# Side-chain swaps in a minibinder against a fumarate and nitrate reduction regulator

The target was the fumarate and nitrate reduction regulatory protein from Bacteroidota, or possibly one domain of it. The site spanned loops near its N-terminus, a helix, several strands and the loops between them.

Target sequence: MAFDHVENADCAHCAKRFTNVFCNAQYDIMEEVNTEKICSSYKKGELIFKEGSRPHGVYCVNYGKIKLSKMGDDGKEQIIRLVKAGDPLGYRALLSGDGYSSSAMAIEDSGVCFIPKELFLGILQKDSILSLEMMKLLSDD

Starting binder sequence: SREERLVARYREKFRRFLRVLEDHVREMGYGGDPRVRDLLRRIDEAGARGDTVRTYQRLQQIMHKMLVSLDSGMDLDEVIEAVEAALRAVR

Computed backbone of the complex, before any changes:
């Protein structure tokens, strides 16, 4: 895992669903997310999180593409979903309290922003419109 | 100045996340490891010397990747080596 990259992305570069959820929130909440998020670059093949690990926050894909995959019973990788810019990562495991059900890996050079758990949960408590949007995302499974 | 206020906000954010990292290191069972304690001390010292937004962004990236690597079961020696290398590059 490379630790030497610096990312300067902001909400203006996070395209669609996850950015729209936070960008539809009150201005002060949006500014707090932009200040508090931790954005990193990931090279192709670099892991964002591993199946079974404990979630520490949520992720927003700023650019690039991420695969979600799971190890099957036969020991072979099963690709569950491809995730692109604007899509959230890892919110279900964080909210349920379970470990990640799949691993997330960059399949091209990607920028991914991390929002710490305490910040994310605190924002949900402050903004009922944002909380409803997150419930909609969860119900779409 | 605006820049000074922004750096102060990033310093506060750094301190909060360092506390999160320290707590999770203990929960994961690494709290007694002298190499891990030394890394956390060096991160704290780098933050105390920090005077730019870029420095704090870099430190937060290092801390986040350390947390995820440890939680993912990455070999401790590899995590320590990667964090040490990243810290040497912080200005």

The 91-residue helical binder met this site mainly through helix 3, flanked by helices 1 and 4. All structures and binding effects described here were computed, and none was measured. Each candidate carried one or more swaps in the binder and was compared with the template, the best design up to that point.

## K65R + L67M + S72N

All three positions lay in helix 3. Lys65 touched the target's Phe3 and Tyr42, hydrogen-bonded to the backbone of Ala2 and Ser41, and formed a salt bridge with Glu46. Leu67 rested against target His56, and Ser72 against Lys50.

The candidate ranked better and became the template. Arg65 and Met67 kept most of the old contacts, while Asn72 spread over target Leu47, Phe49 and Lys50 and bonded to the Lys50 backbone. That fuller hold on the loop may have helped, though no swap could be credited alone.

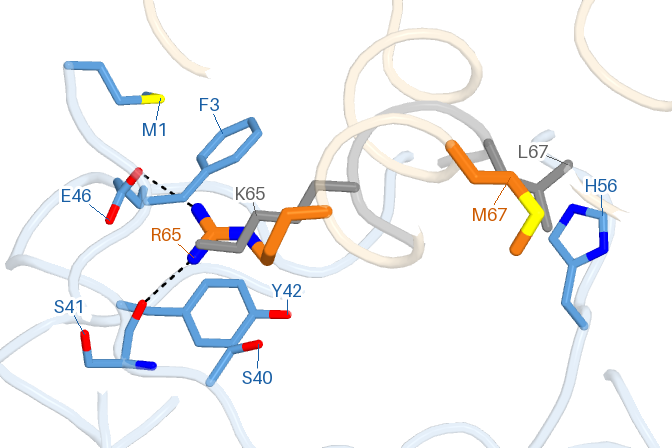
K65R and L67M near target Phe3, Tyr42, Glu46 and His56, with old side chains in gray, new ones in orange and target residues in blue. Throughout, dashed lines are the polar contacts of just the one model drawn; the description keeps to bonds found in a majority of the models.

## Q57S + H64Q + R65P

In helix 3, Gln57 grazed target Asn8, His64 lay against Ile38, Tyr59 and Phe114, and Arg65 met Phe3, Ser41, Tyr42 and Glu46.

This was a far poorer predicted binder, with no reliable placement on the target. Proline tends to disrupt helices and glutamine lacks histidine's ring, so either could have been responsible.

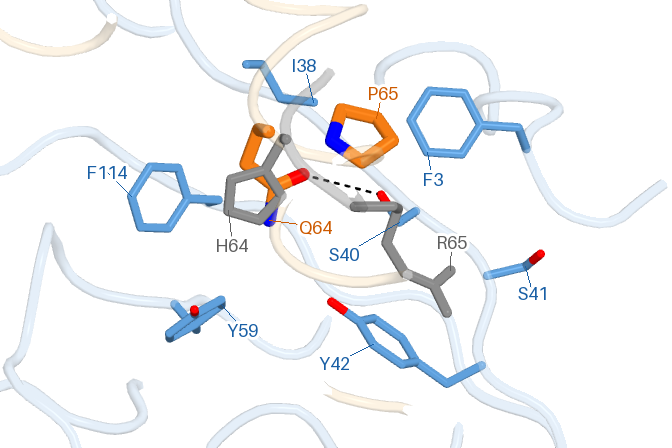
H64Q and R65P near target Phe3, Ile38, Tyr42, Tyr59 and Phe114.

## E4A

Glu4, early in helix 1, had no lasting contact with the target.

The swap was computed to be neutral and was not kept. Ala4 also stayed clear of the target. Binder Lys13 and Phe17 lost contacts with target Thr35 and Ile38, and binder Tyr10 bonded to the Thr35 backbone, apparently with little net effect.

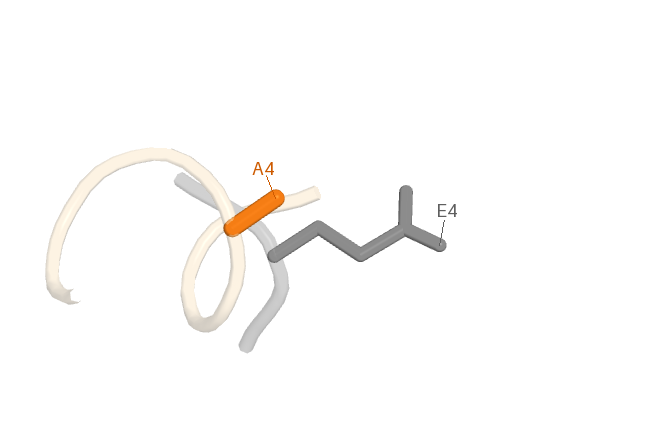
E4A, with no target residue near enough to draw.

## Q60Y

Gln60, in helix 3, leaned on target Ile38.

Tyrosine was predicted to destabilize the complex. It still touched Ile38, and binder Tyr10 and Gln61 gained hydrogen bonds, but helix 1 lost contacts, including the salt bridge from Arg16 to target Glu36. The larger ring may have disturbed how that helix sat.

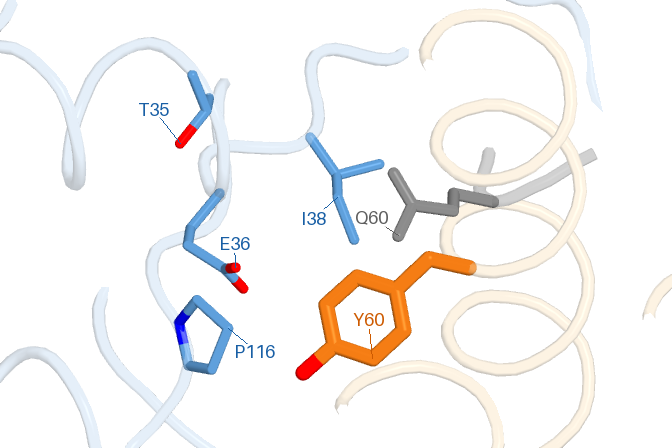
Q60Y near target Thr35, Glu36, Ile38 and Pro116.

## R54Q + D71W + N72H

Along helix 3, the binder's Arg54 paired with target Glu7, Asp71 hydrogen-bonded to Ser53 and His56, and Asn72 held the loop from Leu47 to Lys50.

The candidate ranked far worse and could not be placed with confidence. Removing a salt bridge and putting two rings against the loop were both plausible causes.

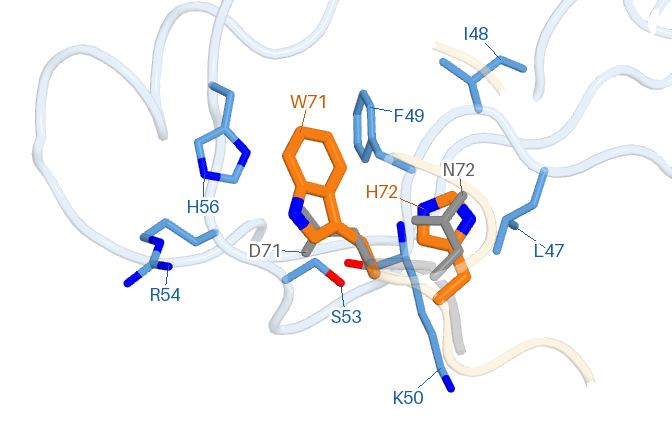
N72H and D71W beside target Leu47 to Lys50, Ser53, Arg54 and His56.

## E27R + R65Q + A82G

Glu27 in helix 1 formed a salt bridge with the target's Arg54, as Arg65 did with Glu46. Ala82 in helix 4 touched target Phe3.

Together the swaps were computed to be unfavorable. Arg27 put a positive charge beside target Arg54, and Gly82 hardly reached Phe3. Gln65 touched Ala2 and Phe3 and bonded to Tyr42, but lost the salt bridge. Charge repulsion and thinner packing probably contributed.

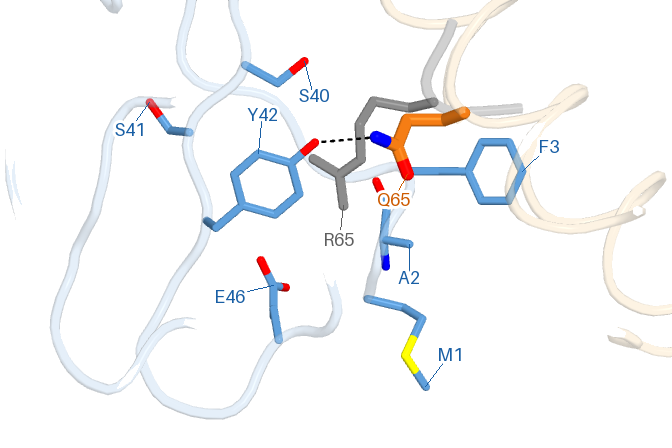
R65Q near target Ala2, Phe3, Tyr42 and Glu46.

## Q61Y

Gln61, midway along helix 3, hydrogen-bonded to target His5 and to the backbone of Val6 and Cys39.

The tyrosine variant was a poorer predicted binder. Its ring touched target Phe3, His5 and Ser40, and it bonded to the His5 backbone, but the original bonds were gone. Binder Arg65 also let go of Ser41 and Tyr42. A slim amide seemed to suit this spot better than a ring.

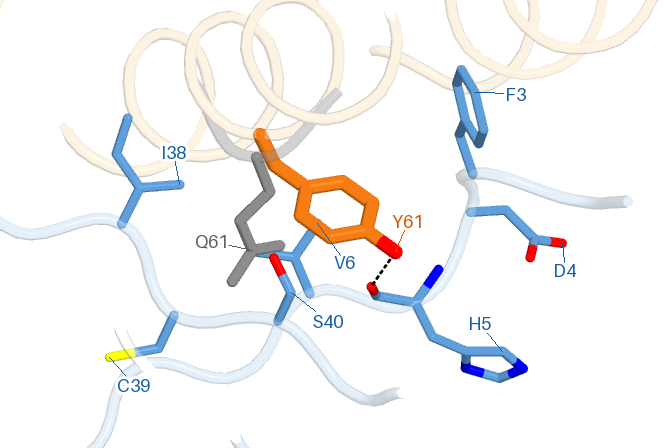
Q61Y among target Phe3, His5, Val6, Cys39 and Ser40.

## Q57N

Gln57 in helix 3 made only glancing contact with target Asn8.

The ranking was essentially unchanged, and the template stayed. Asn57 brushed the same residue, so shortening this amide appeared to cost nothing.

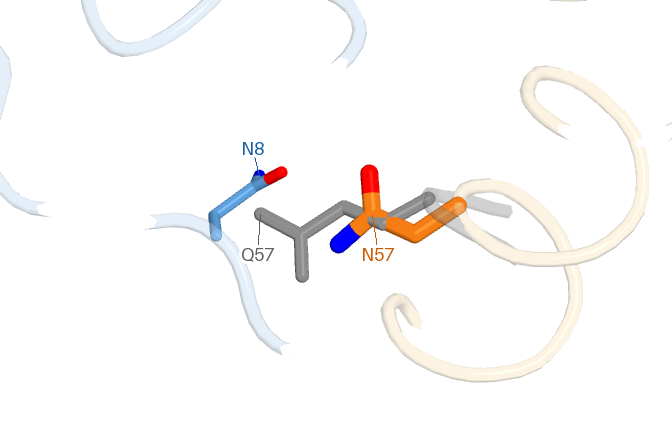
Q57N beside target Asn8.

## R9Y + S69E + A82F

Arg9 in helix 1 lay against target Thr35. Ser69 in helix 3 skimmed target Phe3, which Ala82 touched more fully.

The combination ranked worse. Tyr9 bonded to target Glu36, Glu69 found no steady partner, and Phe82 touched Met1 as well as Phe3. These contacts did not explain the decline.

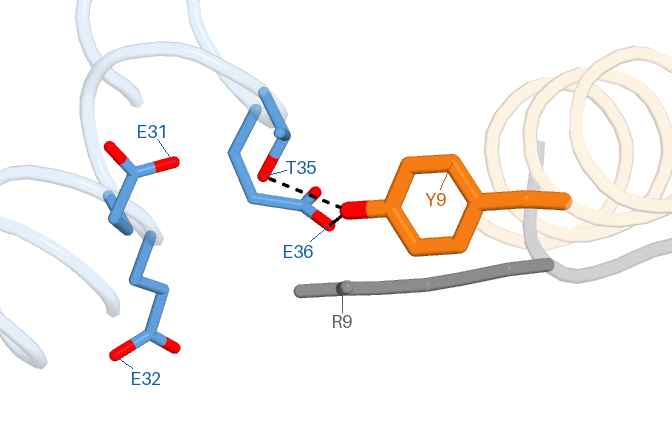
R9Y near target Glu31, Glu32, Thr35 and Glu36.

## I62L

Ile62 in helix 3 had only slight contact with target Phe3.

Leucine left predicted binding about where it was and was not adopted. With the same size and a similar nonpolar character, it grazed Phe3 just as isoleucine had.

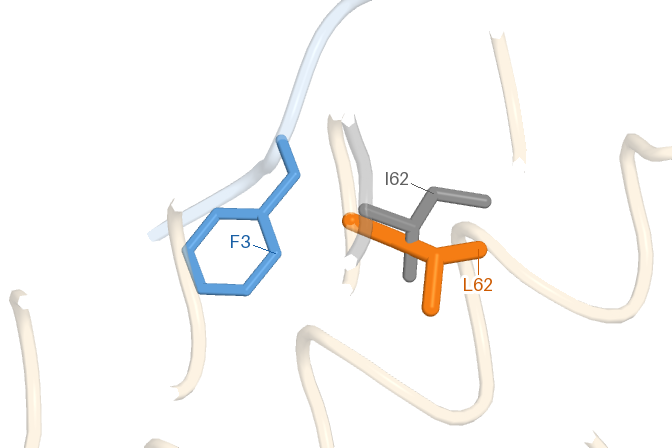
I62L beside target Phe3.

## K13R + R65K + N72Q

Lys13 in helix 1 rested on target Thr35 and Glu36. Arg65 met Phe3, Ser41, Tyr42 and Glu46, while Asn72 covered Leu47, Phe49 and Lys50.

These conservative swaps were predicted to destabilize the complex. Arg13 gained a salt bridge with target Glu36, but Lys65 lacked the Ser41 and Tyr42 contacts and Gln72 missed Phe49. The losses may have outweighed the gain.

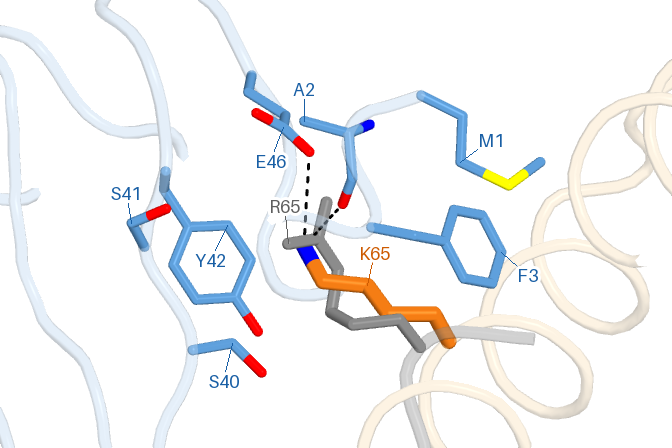
R65K near target Ala2, Phe3, Ser41, Tyr42 and Glu46.

## R65D

This swap reversed the charge of Arg65, which touched target Phe3 and Tyr42, bonded to the Ser41 backbone and paired with Glu46.

Aspartate was computed to be favorable, and the candidate became the template. The binder shifted, with Asp65 lying against target Ala2, Phe3 and His5 and hydrogen-bonding to His5 and the Phe3 backbone. In helix 1, Tyr10 gained a bond to target Glu36, and Arg16 switched from Glu36 to Glu118. The short side chain probably allowed a seating that more than repaid the lost Glu46 salt bridge.

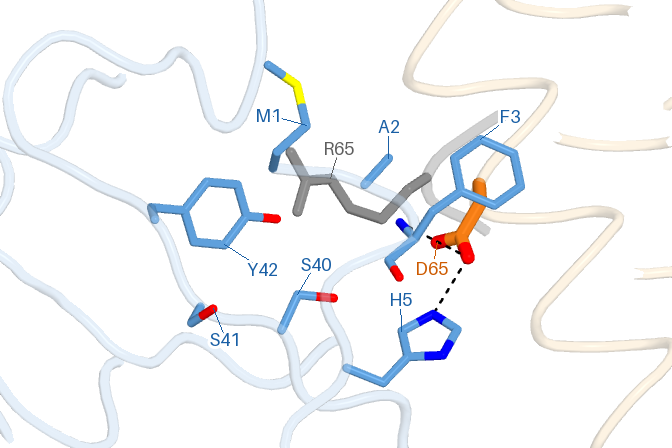
R65D near target Ala2, Phe3, His5, Ser41 and Tyr42.

## I62F

In the new template, Ile62 still only skirted target Phe3.

Phenylalanine ranked far worse, and no dependable binding arrangement emerged. Since leucine had been tolerated earlier, the ring was likely too bulky, perhaps for the binder's own helix packing.

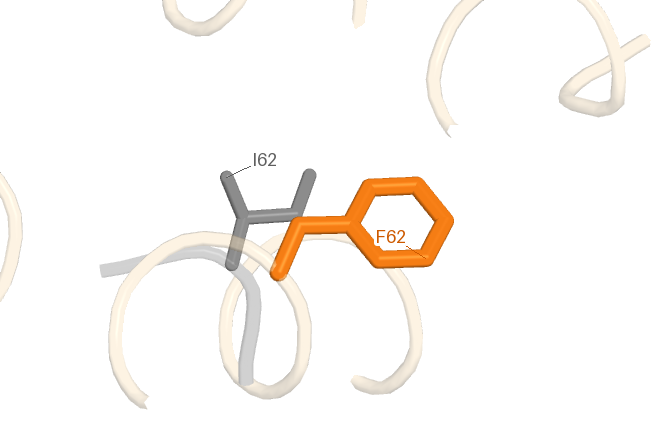
I62F, with no target residue within drawing distance.

## A82K

Ala82 in helix 4 offered its methyl group to the ring of target Phe3.

Lysine was predicted to destabilize the complex severely, leaving the binder's position uncertain. A long, charged side chain probably fitted poorly in this small nonpolar contact. Glycine and phenylalanine here had also ranked worse, though only alongside other swaps.

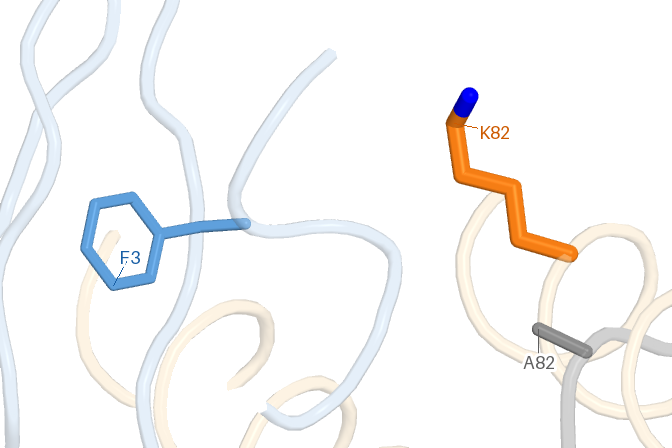
A82K beside target Phe3.

## V68T

Val68, late in helix 3, lightly touched target Ile48 and Tyr59.

Threonine gave a better predicted binder and was carried into the template. It only brushed target Ala2 and Tyr59, but binder Asn72 gained a hydrogen bond to the Ile48 backbone. Trading a methyl for a hydroxyl keeps nearly the same shape, so the benefit may have been indirect, through the fit of Asn72.

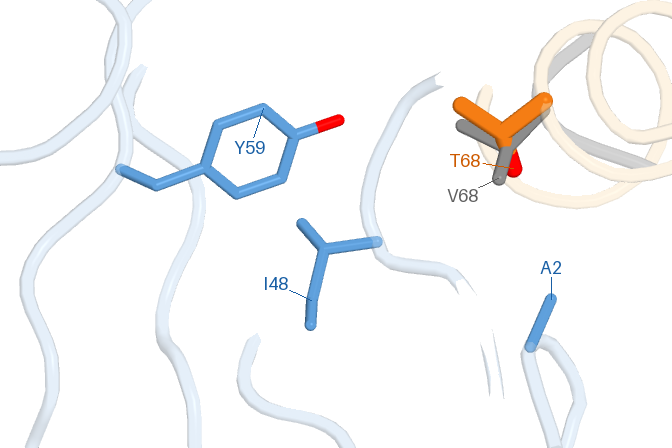
V68T near target Ala2, Ile48 and Tyr59.

## K13I + S69K + N72M

Lys13 formed a salt bridge with target Glu36, Ser69 grazed Ala2 and Phe3, and Asn72 bonded to the backbone of Leu47 and Ile48.

The candidate ranked worse. Ile13 touched target Thr35 and Glu36, Lys69 had no lasting partner, and Met72 covered Leu47 through Lys50 without hydrogen bonds. The binder also shifted, separating its Tyr10 from Glu36 and its Arg16 from Glu118. Broader nonpolar contact apparently did not replace the polar interactions.

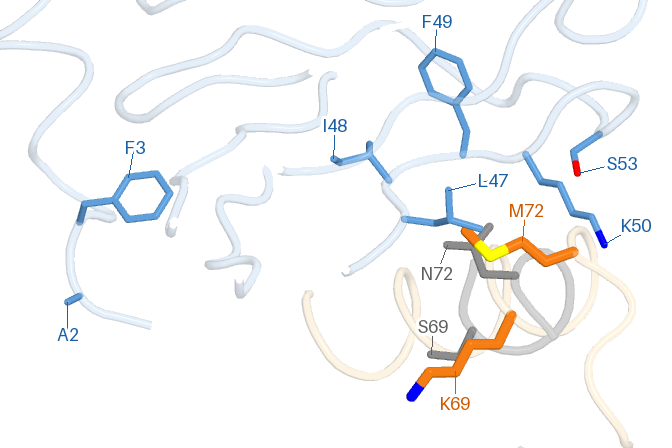
N72M and S69K near target Ala2, Phe3, Leu47 to Lys50 and Ser53.

## D65R

Asp65 sat against target Ala2, Phe3 and His5, with a hydrogen bond to His5. The swap restored arginine, now with Thr68 present.

The reversal was computed to be unfavorable. Arg65 regained the salt bridge with target Glu46, but the binder moved, losing the links from its Tyr10 to Glu36 and its Arg16 to Glu118. This supported the inference that position 65 influenced how the whole binder sat.

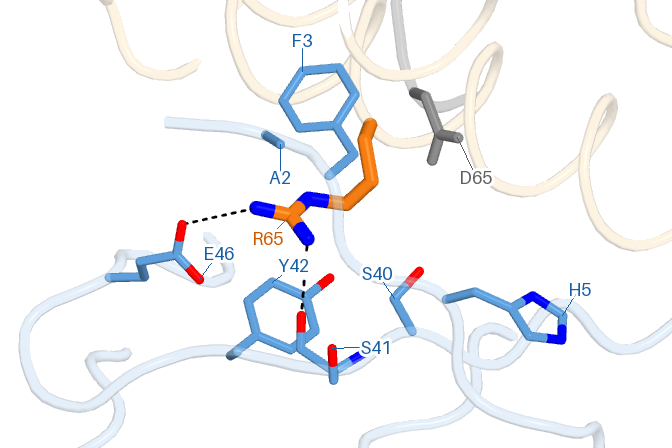
D65R near target Phe3, His5, Ser40, Ser41, Tyr42 and Glu46.

## Q61D + M66R + M67L

In helix 3, Gln61 lay against target His5 and Ile38, Met66 just reached Phe3, and Met67 rested on His56.

The result was a much poorer predicted binder with no trustworthy placement. Leu67 had been compatible with binding in the starting model, which made the new charges at 61 and 66 the likelier causes, though neither was tested alone.

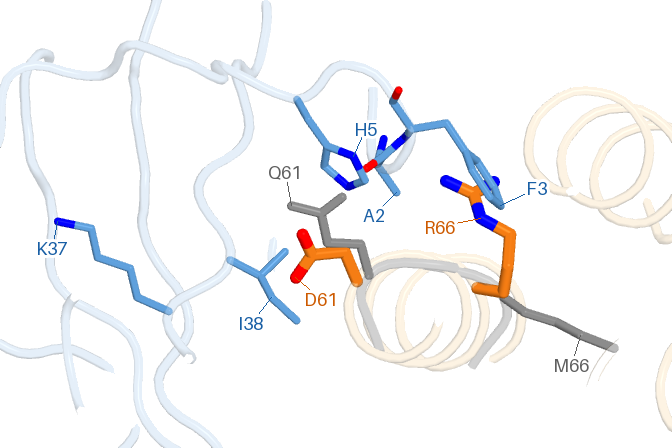
Q61D and M66R, laid onto the template's pose, near target Ala2, Phe3, His5, Lys37 and Ile38.

## The final design

The best design was the V68T candidate, which differed from the start by K65D + L67M + V68T + S72N. It ranked far better than the starting binder, and its interface was predicted with confidence.

Final binder sequence: SREERLVARYREKFRRFLRVLEDHVREMGYGGDPRVRDLLRRIDEAGARGDTVRTYQRLQQIMHDMMTSLDNGMDLDEVIEAVEAALRAVR

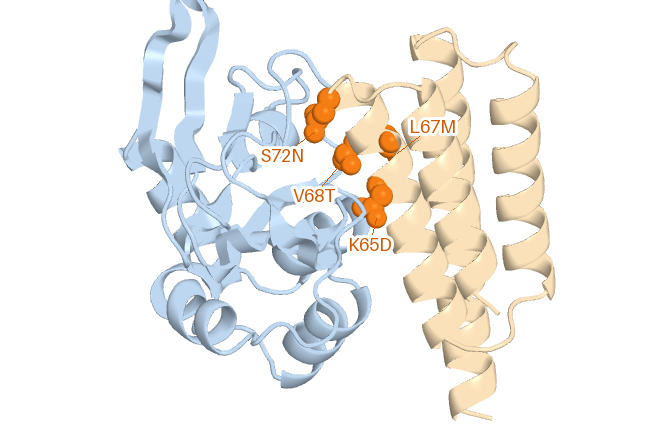
The whole final complex, with the target in pale blue, the binder in pale orange and side chains that differ from the start as orange spheres.

## What this target wants from a binder

The predictions favored a helix 3 with compact polar side chains: Asp65 against target Ala2, Phe3 and His5, Thr68 near Tyr59, and Asn72 bonding to the backbone of Leu47 and Ile48. Gln61 met target His5 and Ile38, His64 covered Ile38, Tyr59 and Phe114, and Met67 lay on His56. The individual contributions of His64, Met67 and Asn72 were never isolated.

On the flanks, the favored design placed small nonpolar residues, Ala82 and Val83, against target Phe3. Helix 1 matched the target's charges, pairing Arg9 with Glu32, Lys13 with Glu36, Arg16 with Glu118 and Glu27 with Arg54, while its Tyr10 also bonded to Glu36.

The predictions argued against aromatic rings at binder positions 60, 61 and 62, lysine at 82, and arginine in place of Asp65. Proline in helix 3 and a positive charge facing target Arg54 also looked risky, on the weaker evidence of combined swaps. Modest changes at 4, 57 and 62 were tolerated. Overall, the predictions favored side chains that let the whole binder sit well over those that merely reached more of the target.